Redesigning a minibinder against a Sel1 repeat protein

The surface covered by this 64-residue minibinder is a mostly helical patch on a Sel1 repeat family protein from a Gammaproteobacteria bacterium, with hydrophobic side chains in the middle and charges at either end. All the structures and outcomes described here were computed, and none was measured.

Target sequence: MQLKALLFLSSISYSLWVTAGLTEREKDDFVYDLSLATQGIMVSQFNTGVNYYLGIGIHRDMEKSVYWHQEASKQGHSKAPFNLALIFARGNEVPKDLKLSMNYLDLAAERGNEEALSFLKQIKENQTDDKELLQSLDELCCPQPLLHQKVYEIEK

Starting binder: MKLTRKERLRLIMIRNIEKFAEGAEKYHKEEGKGLLVDELFLRYFEETGNEDYEEVKEIVEEEE

Computed backbone of the complex, before any changes:
């Protein structure tokens, strides 16, 4: 028991040590993206939403993640509505809303998001009643599909 | 090497990152404008009485 706890704590300490310098870079990148996001830069609005969703460079905050993803979506971002669909399907720290999730999934598909298009195609091909639709939306929530992540300039 | 003005401001932003984010989001919601980082930082830190306000003001007012 104590040996397993010690190995677990040692693993956690190592993980924290490895990420300490990465965390400072993540905070600096967060400040940069947020600054550009408030100036209306759509990619930075999306990146800020992702950072709040994952807790990268800032404490995780789903309400703020929704806010910045919605700002990017208002500007036509194709991936932001897919992430919003995930957020409202899961309902973690925001009210679960499968109808709103489906609306955002449709919007992402309208904008050419490939994950949304693929998921909606599967629903349409397999749907026979409302129970199957709801099951498919719950499966979008779980398992945990990969969030669309930014690819940012490495030298920044 | 000594830290530049920009580097010192970024360290204060990182130290206060959640307050900086609160201010940025507040003014974006209320005004719909992109404010310059220095202006946003000074305005919100002054409004909320943040203990780092005077340090930020001093750095911003330094000659280049």
């Amino acid at each position: 028991m104590q040996l397993k706890a010690l190995l677990f704590l040692s693993s956690i300490s190592y993980s924290l040590w490895v990420t300490a310098g990465l965390t400072e870079r993540e905070k600096d990148d967060f400040v940069y993206d947020l600054s550009l996001a408030t100036q209306g830069i759509m990619v930075s609005q999306f990146n800020t939403g992702v950072n709040y969703y994952l807790g990268i460079g800032i404490h995780r905050d789903m309400e703020k993640s929704v806010y910045w993803h919605q700002e990017a979506s208002k500007q036509g971002h194709s991936k932001a509505p897919f992430n919003l669909a995930l957020i409202f399907a899961r309902g973690n720290e925001v009210p679960k809303d499968l109808k709103l999730s489906m609306n955002y999934l449709d919007l992402a598909a309208e904008r050419g998001n490939e994950e949304a298009l693929s998921f909606l195609k599967q629903i349409k091909e397999n749907q026979t009643d409302d129970k199957e639709l709801l099951q498919s939306l719950d499966e979008l929530c779980c398992p945990q599909p990969l969030l669309h992540q930014k690819v940012y300039e490495i030298e920044k | 090497m000594k830290l530049t003005r920009k580097e010192r401001l970024r360290l204060i932003m990182i130290r206060n990152i959640e307050k900086f984010a609160e201010g940025a989001e507040k003014y974006h919601k209320e005004e719909g404008k992109g404010l310059l980082v220095d202006e946003l930082f000074l305005r919100y830190f002054e409004e909320t009485g943040n203990e780092d306000y005077e340090e930020v003001k001093e750095i911003v007012e330094e000659e280049e």

In the starting model, the binder's first helix lay against target Lys27, Asp28 and Val31. Its second ran over target Phe30, Leu34 and Ile58 toward Tyr52, Lys64, Tyr67 and Trp68. Each variant was built on the baseline, the best design up to that point, and compared with it.

1. Arg10Trp/Glu25Met was predicted to be damaging. Binder Arg10 had formed a salt bridge with target Asp28, whereas tryptophan simply rested against Asp28 and Val31. Methionine stayed in contact with target Lys64 and Trp68 but lacked the glutamate's salt bridge to Lys64 and hydrogen bonds to Tyr52 and Trp68. Nonpolar contact was probably a poor substitute for these polar pairings.

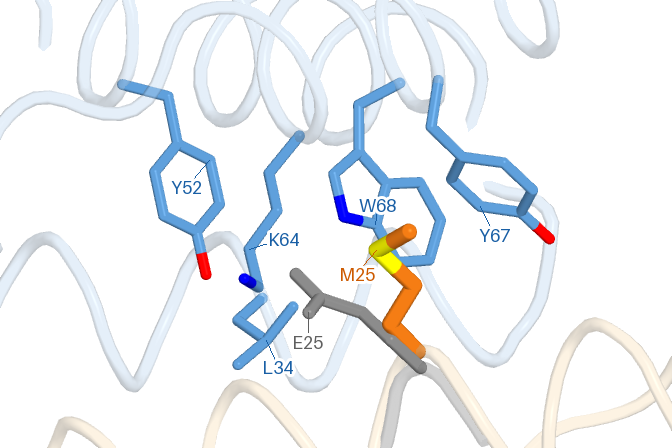
Glu25Met beside target Tyr52, Lys64, Tyr67 and Trp68, with the old side chain gray, the new one orange and target residues blue. The close-ups each come from a single predicted structure, whose polar contacts are dashed; the text counts only contacts that most of the models share.

2. With Ile14Lys/Ala24Ile, predicted affinity was lower. The lysine kept the isoleucine's contacts with target Lys27 and Asp28 and added salt bridges to target Glu24 and Asp28. Binder Ile24 reached beyond target Leu34 to Thr38, while the backbone hydrogen bond from binder Gly34 to Thr38 disappeared. Exposed salt bridges often contribute little, and the extra bulk may have displaced the loop.

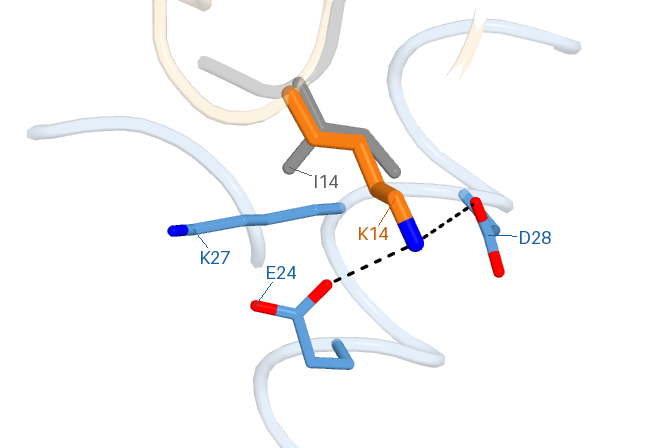
Ile14Lys among target Glu24, Lys27 and Asp28.

3. Lys29Val/Gly34Ser was expected to reduce affinity. Valine touched target Tyr67 as lysine had. In the binder's loop, serine hydrogen-bonded to both the backbone and side chain of target Thr38 and touched Gln39, but binder His28 lost contact with target Glu71. The contacts offer no clear explanation, though valine is a weaker helix former than lysine.

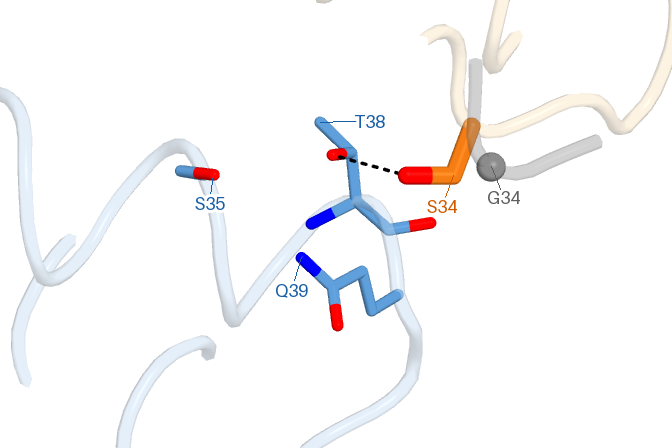
Gly34Ser near target Ser35, Thr38 and Gln39, with the old binder laid onto the new pose.

4. Glu22Arg/Ala24Glu was predicted to be severely damaging, and the binder could not be placed reliably. Binder Glu22 had only grazed target Lys64, while Ala24 sat against target Leu34. Putting a carboxylate against that leucine, or a positive charge near the lysine, could each have been costly.

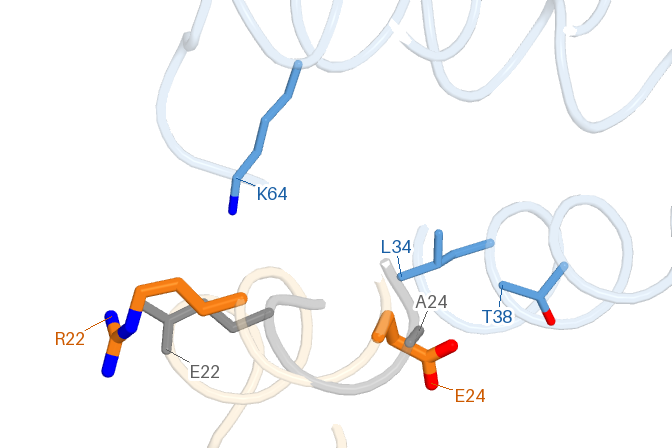
Ala24Glu and Glu22Arg laid onto the earlier pose, near target Leu34, Thr38 and Lys64.

5. Predicted affinity was far lower for Ile17Val/Ala21Phe, which yielded no dependable model of the complex. Binder Ile17 had nestled among target Lys27, Phe30, Val31 and Ile58, with Ala21 against Phe30 one turn along. Valine may have underfilled the first site, and a phenyl ring may have overfilled the second.

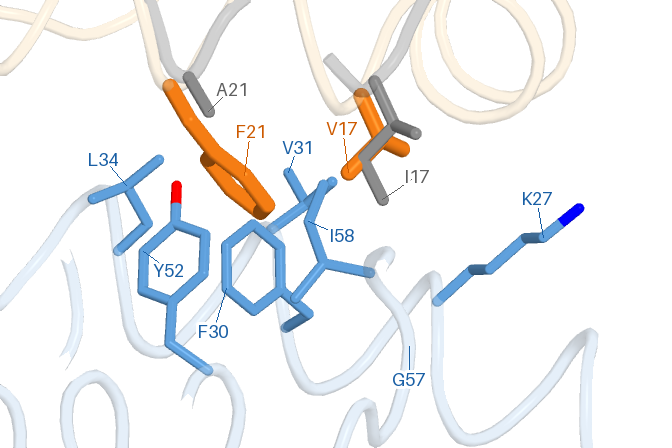
Ala21Phe and Ile17Val laid onto the earlier pose, around target Phe30, Val31, Leu34 and Ile58.

6. Glu18Asp/Phe45Leu was predicted to be advantageous and became the baseline. Binder Glu18 had leaned on target Ile58 and hydrogen-bonded to His59, both in a loop, whereas the shorter aspartate only brushed them. Position 45, in the binder's third helix, made no persistent target contact with either side chain. The contacts do not account for the gain.

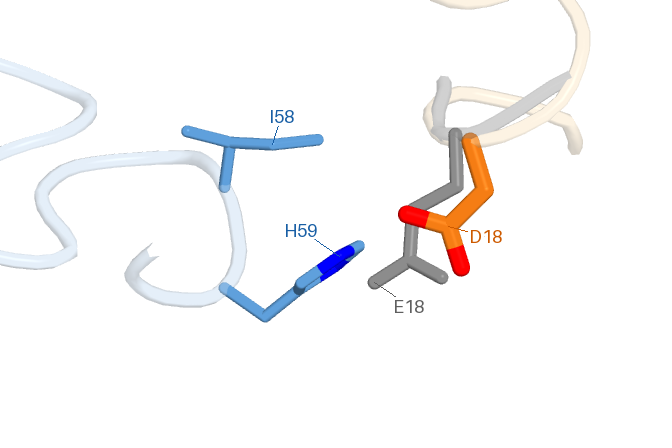
Glu18Asp beside target Ile58 and His59, with the old binder laid onto the new pose.

7. Glu7His/Arg10Trp was expected to reduce affinity sharply. Binder Glu7 had been clear of the target, and histidine just skimmed target Ile12 and Ser15. Tryptophan retained the arginine's contacts with target Asp28 and Val31 and added Leu9, Ile12, Leu16 and Tyr32. However, the Asp28 salt bridge became a hydrogen bond, and binder Met13 left Val31. Both variants carrying this tryptophan lost ground, suggesting that the charge pair mattered more than a broad footprint.

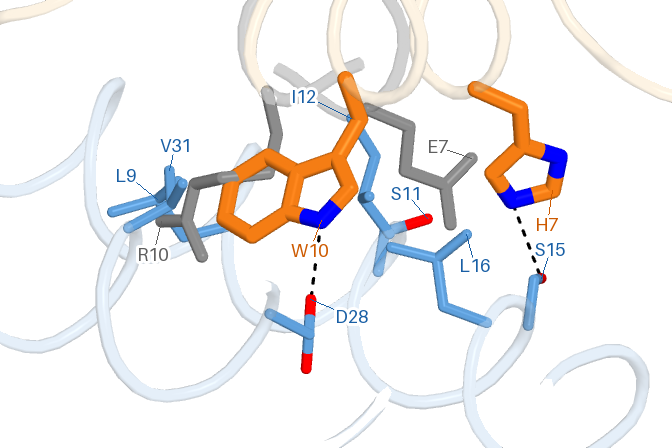
Arg10Trp and Glu7His near target Leu9, Ile12, Ser15, Leu16, Asp28 and Val31.

8. For Glu7Asp/Lys33Leu, predicted affinity fell. Neither acid at binder position 7 held a contact with the target, and leucine in the binder's loop lay against target Gly40 just as lysine had. Binder Arg10 even gained a hydrogen bond to the backbone of target Asp28, so the interface leaves this decline unexplained.

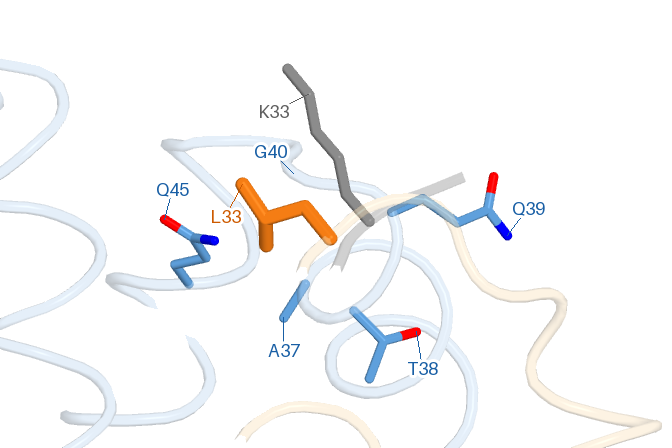
Lys33Leu near target Thr38, Gln39 and Gly40.

9. Lys2Arg/Leu11Trp was predicted to be tolerated, with affinity about the same, and was not carried forward. Binder position 2 remained away from the target. Tryptophan reached target Glu24, which leucine had not, but a peripheral contact with an acidic side chain apparently offered little.

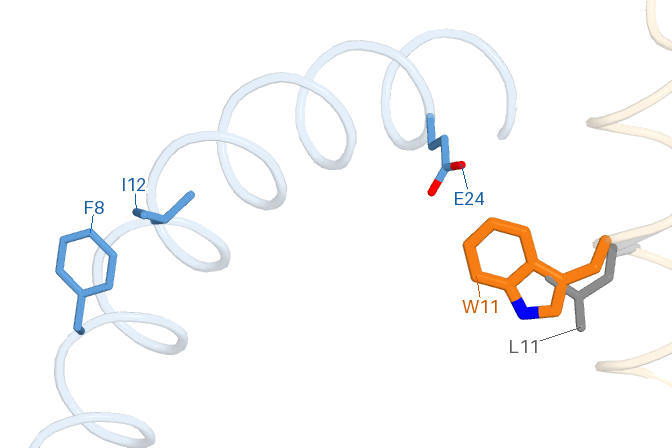
Leu11Trp near target Phe8, Ile12 and Glu24.

10. Glu7Asp/Leu11Phe left predicted affinity essentially unchanged, and the baseline stood. Neither binder position engaged the target consistently, before or after. Since Glu7Asp was tolerated here, Lys33Leu becomes the likelier cause of the decline in variant 8, although it was never tested alone.

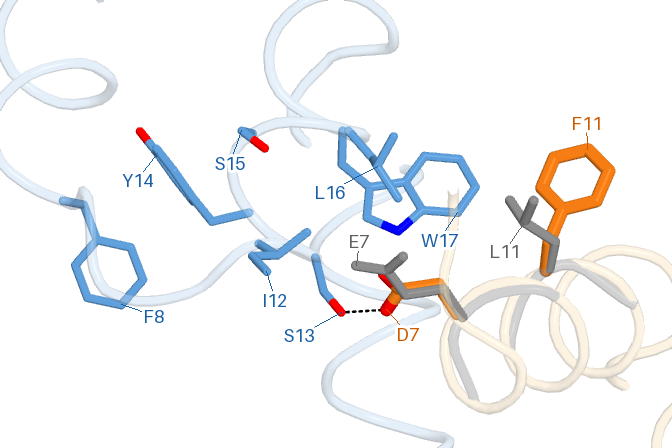
Glu7Asp and Leu11Phe near target Phe8 and the stretch from Ile12 to Trp17.

11. Leu36Pro/Leu40Ile was expected to enhance affinity, and both swaps joined the baseline. Neither the old nor the new side chains made lasting contact with the target, so the effect was presumably indirect. Proline may have stiffened the loop before the binder's third helix, or isoleucine may have fitted better within that helix.

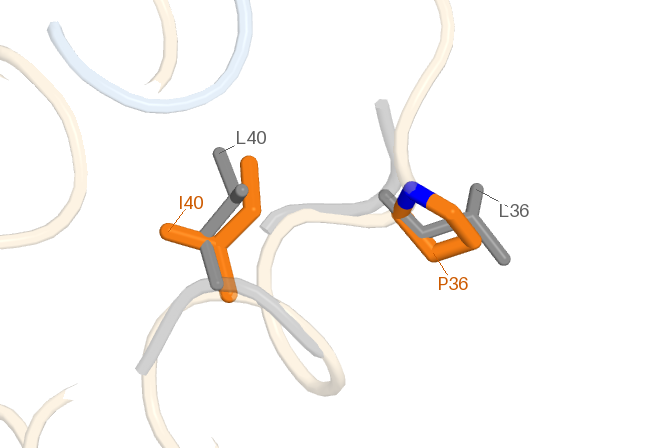
Leu36Pro and Leu40Ile, with no target residue close enough to be drawn.

12. Asp18Val/Lys29Asp was predicted to be highly damaging, leaving the binding mode uncertain. In the current baseline, binder Asp18 hydrogen-bonded to target His59, a bond that a valine side chain cannot make. Aspartate at binder position 29 also replaced the long lysine that had lain against target Tyr67. Both new residues favor helices only weakly, which may have added to the cost.

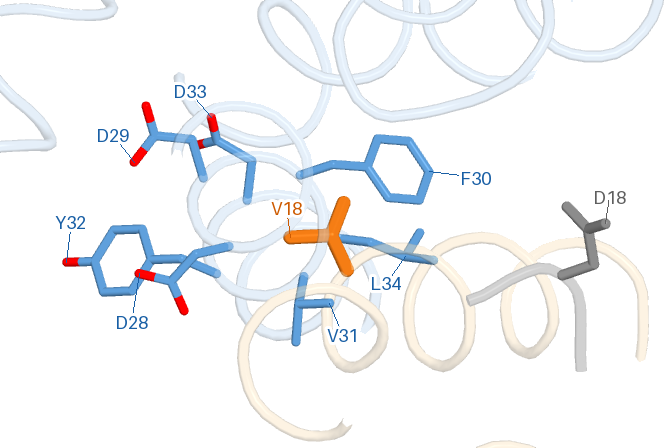
Asp18Val laid onto the earlier pose, with target residues Asp28 through Leu34.

13. With Phe20Glu/Glu25Ile, predicted affinity dropped steeply and no trustworthy pose emerged. Binder Phe20 had covered target Val31 and Leu34, while Glu25 supplied polar bonds to target Tyr52, Lys64 and Trp68. The swaps put charge on a hydrophobic patch and hydrocarbon in a polar site, and either mismatch could have been enough.

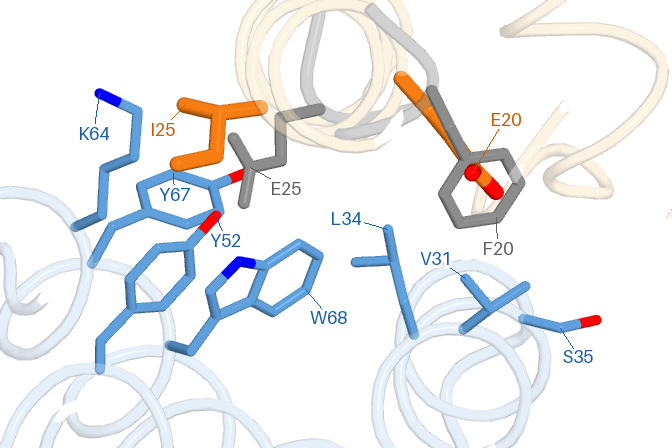
Glu25Ile and Phe20Glu with target Val31, Leu34, Tyr52, Lys64 and Trp68.

14. Ala21Arg/Ala24His was expected to reduce affinity greatly, and its placement on the target was unresolved. The two binder alanines had faced target Phe30 and Leu34, respectively. Their methyl groups probably let the helix approach closely, leaving little room for large polar replacements.

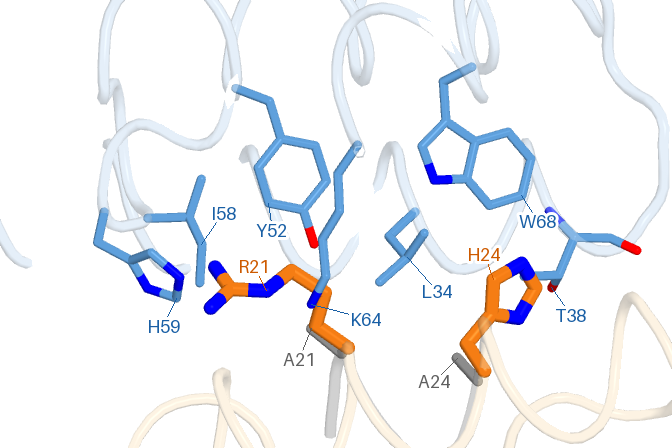
Ala21Arg and Ala24His laid onto the earlier pose, near target Leu34, Tyr52, Ile58 and Trp68.

15. Predicted affinity was much lower with Ile17Ala/Lys29Arg. Arginine preserved the lysine's contact with target Tyr67. Alanine, however, lost the isoleucine's contacts with target Lys27 and Val31 and came only marginally near Phe30, Gly57 and Ile58. The emptied hydrophobic site was the more plausible cause.

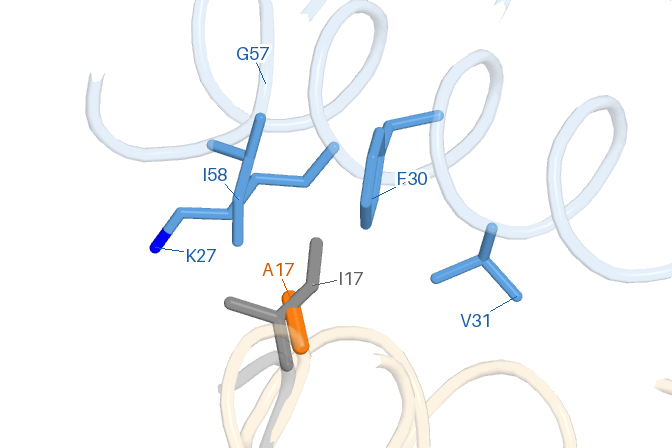
Ile17Ala among target Lys27, Phe30, Val31, Gly57 and Ile58.

16. Ile17Phe/Phe20Ile was predicted to be very damaging and gave no convincing bound arrangement. The exchange preserved composition but moved the ring to the site between target Phe30, Val31 and Ile58, leaving a smaller side chain to cover Val31 and Leu34. Shape therefore seemed to matter as well as hydrophobicity.

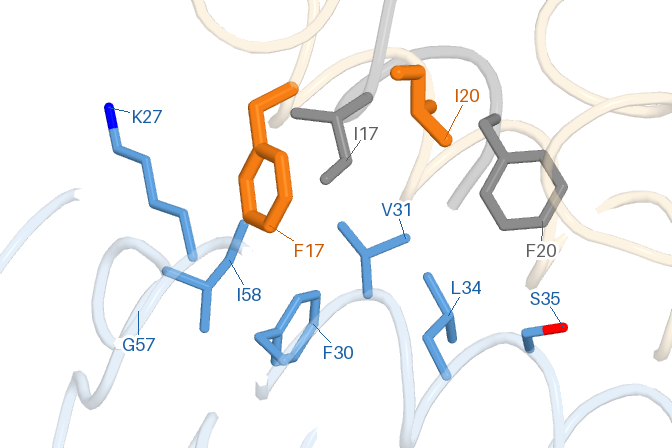
Ile17Phe and Phe20Ile against target Phe30, Val31, Leu34 and Ile58.

17. Ile17Thr/Phe20Gln brought a large fall in predicted affinity. Threonine kept only target Phe30 among the isoleucine's partners, and glutamine kept target Val31 but not Leu34. The binder shifted, gaining backbone hydrogen bonds to target Thr38 and a contact with target Glu24, while its Arg10 and Met13 left Val31 and its Ala24 left Leu34. The polar replacements apparently could not anchor the center.

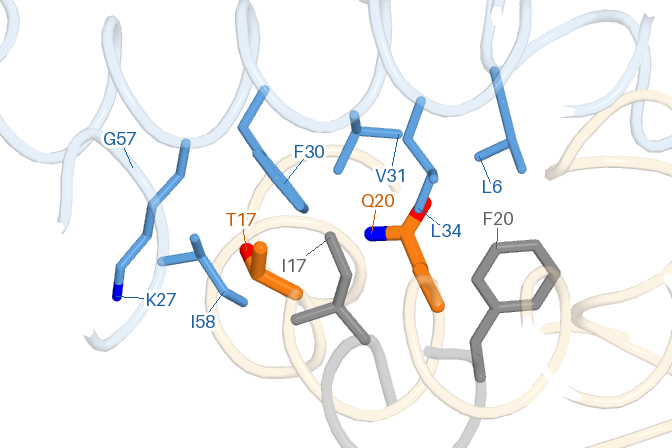
Ile17Thr and Phe20Gln near target Lys27, Phe30, Val31, Leu34 and Ile58.

18. Ile14Val/Ala21Gln was expected to reduce affinity. Valine maintained contact with target Lys27 and Asp28 and added Val31. Glutamine extended past target Phe30 to Lys64 and hydrogen-bonded to Tyr52, while binder Glu25 lost its hydrogen bonds to target Tyr52 and Trp68. The longer side chain may have displaced a better partner.

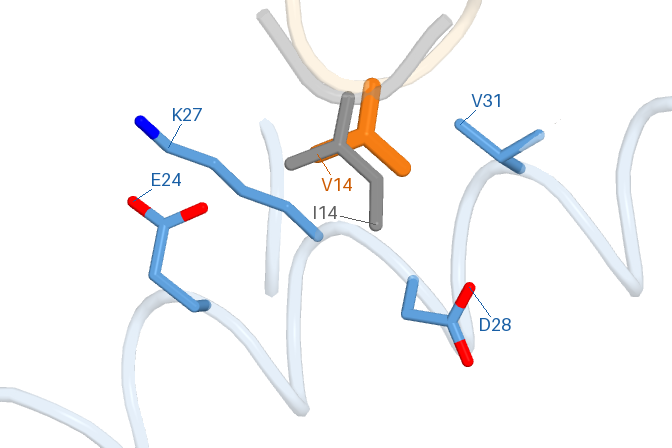
Ile14Val beside target Glu24, Lys27, Asp28 and Val31.

The best design was variant 11, carrying Glu18Asp/Leu36Pro/Leu40Ile/Phe45Leu. Its interface was modelled with confidence, and its predicted affinity was far higher than at the start, although only Asp18 among the new residues held a steady target contact.

Final binder: MKLTRKERLRLIMIRNIDKFAEGAEKYHKEEGKGLPVDEIFLRYLEETGNEDYEEVKEIVEEEE

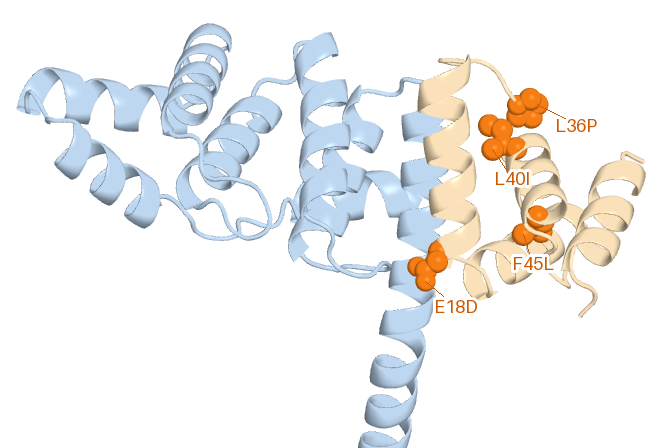
The final complex, with the target pale blue, the binder pale orange and side chains that differ from the start as orange spheres.

Because swaps always came in pairs, preferences at single positions remain inferences. The predictions favor a closely fitted hydrophobic center: binder Ile17 among target Phe30, Val31 and Ile58, Phe20 over Val31 and Leu34, and small alanines at 21 and 24. Binder Met13 and Ile14 extend this contact toward target Val31 and Lys27.

Around that center, the predictions favor matched polar groups: binder Arg10 for target Asp28, Asp18 for His59, and Glu25 for Tyr52, Lys64 and Trp68. Binder His28 and Lys29 complete the interface at target Tyr67. They argue against resizing position 17, making 17 or 20 polar, enlarging 21 or 24, and trading the charges at 10 or 25 for hydrophobic bulk. Extra peripheral contacts brought no predicted benefit, so the more promising course is to preserve this binding face and refine the loop and third helix that support it.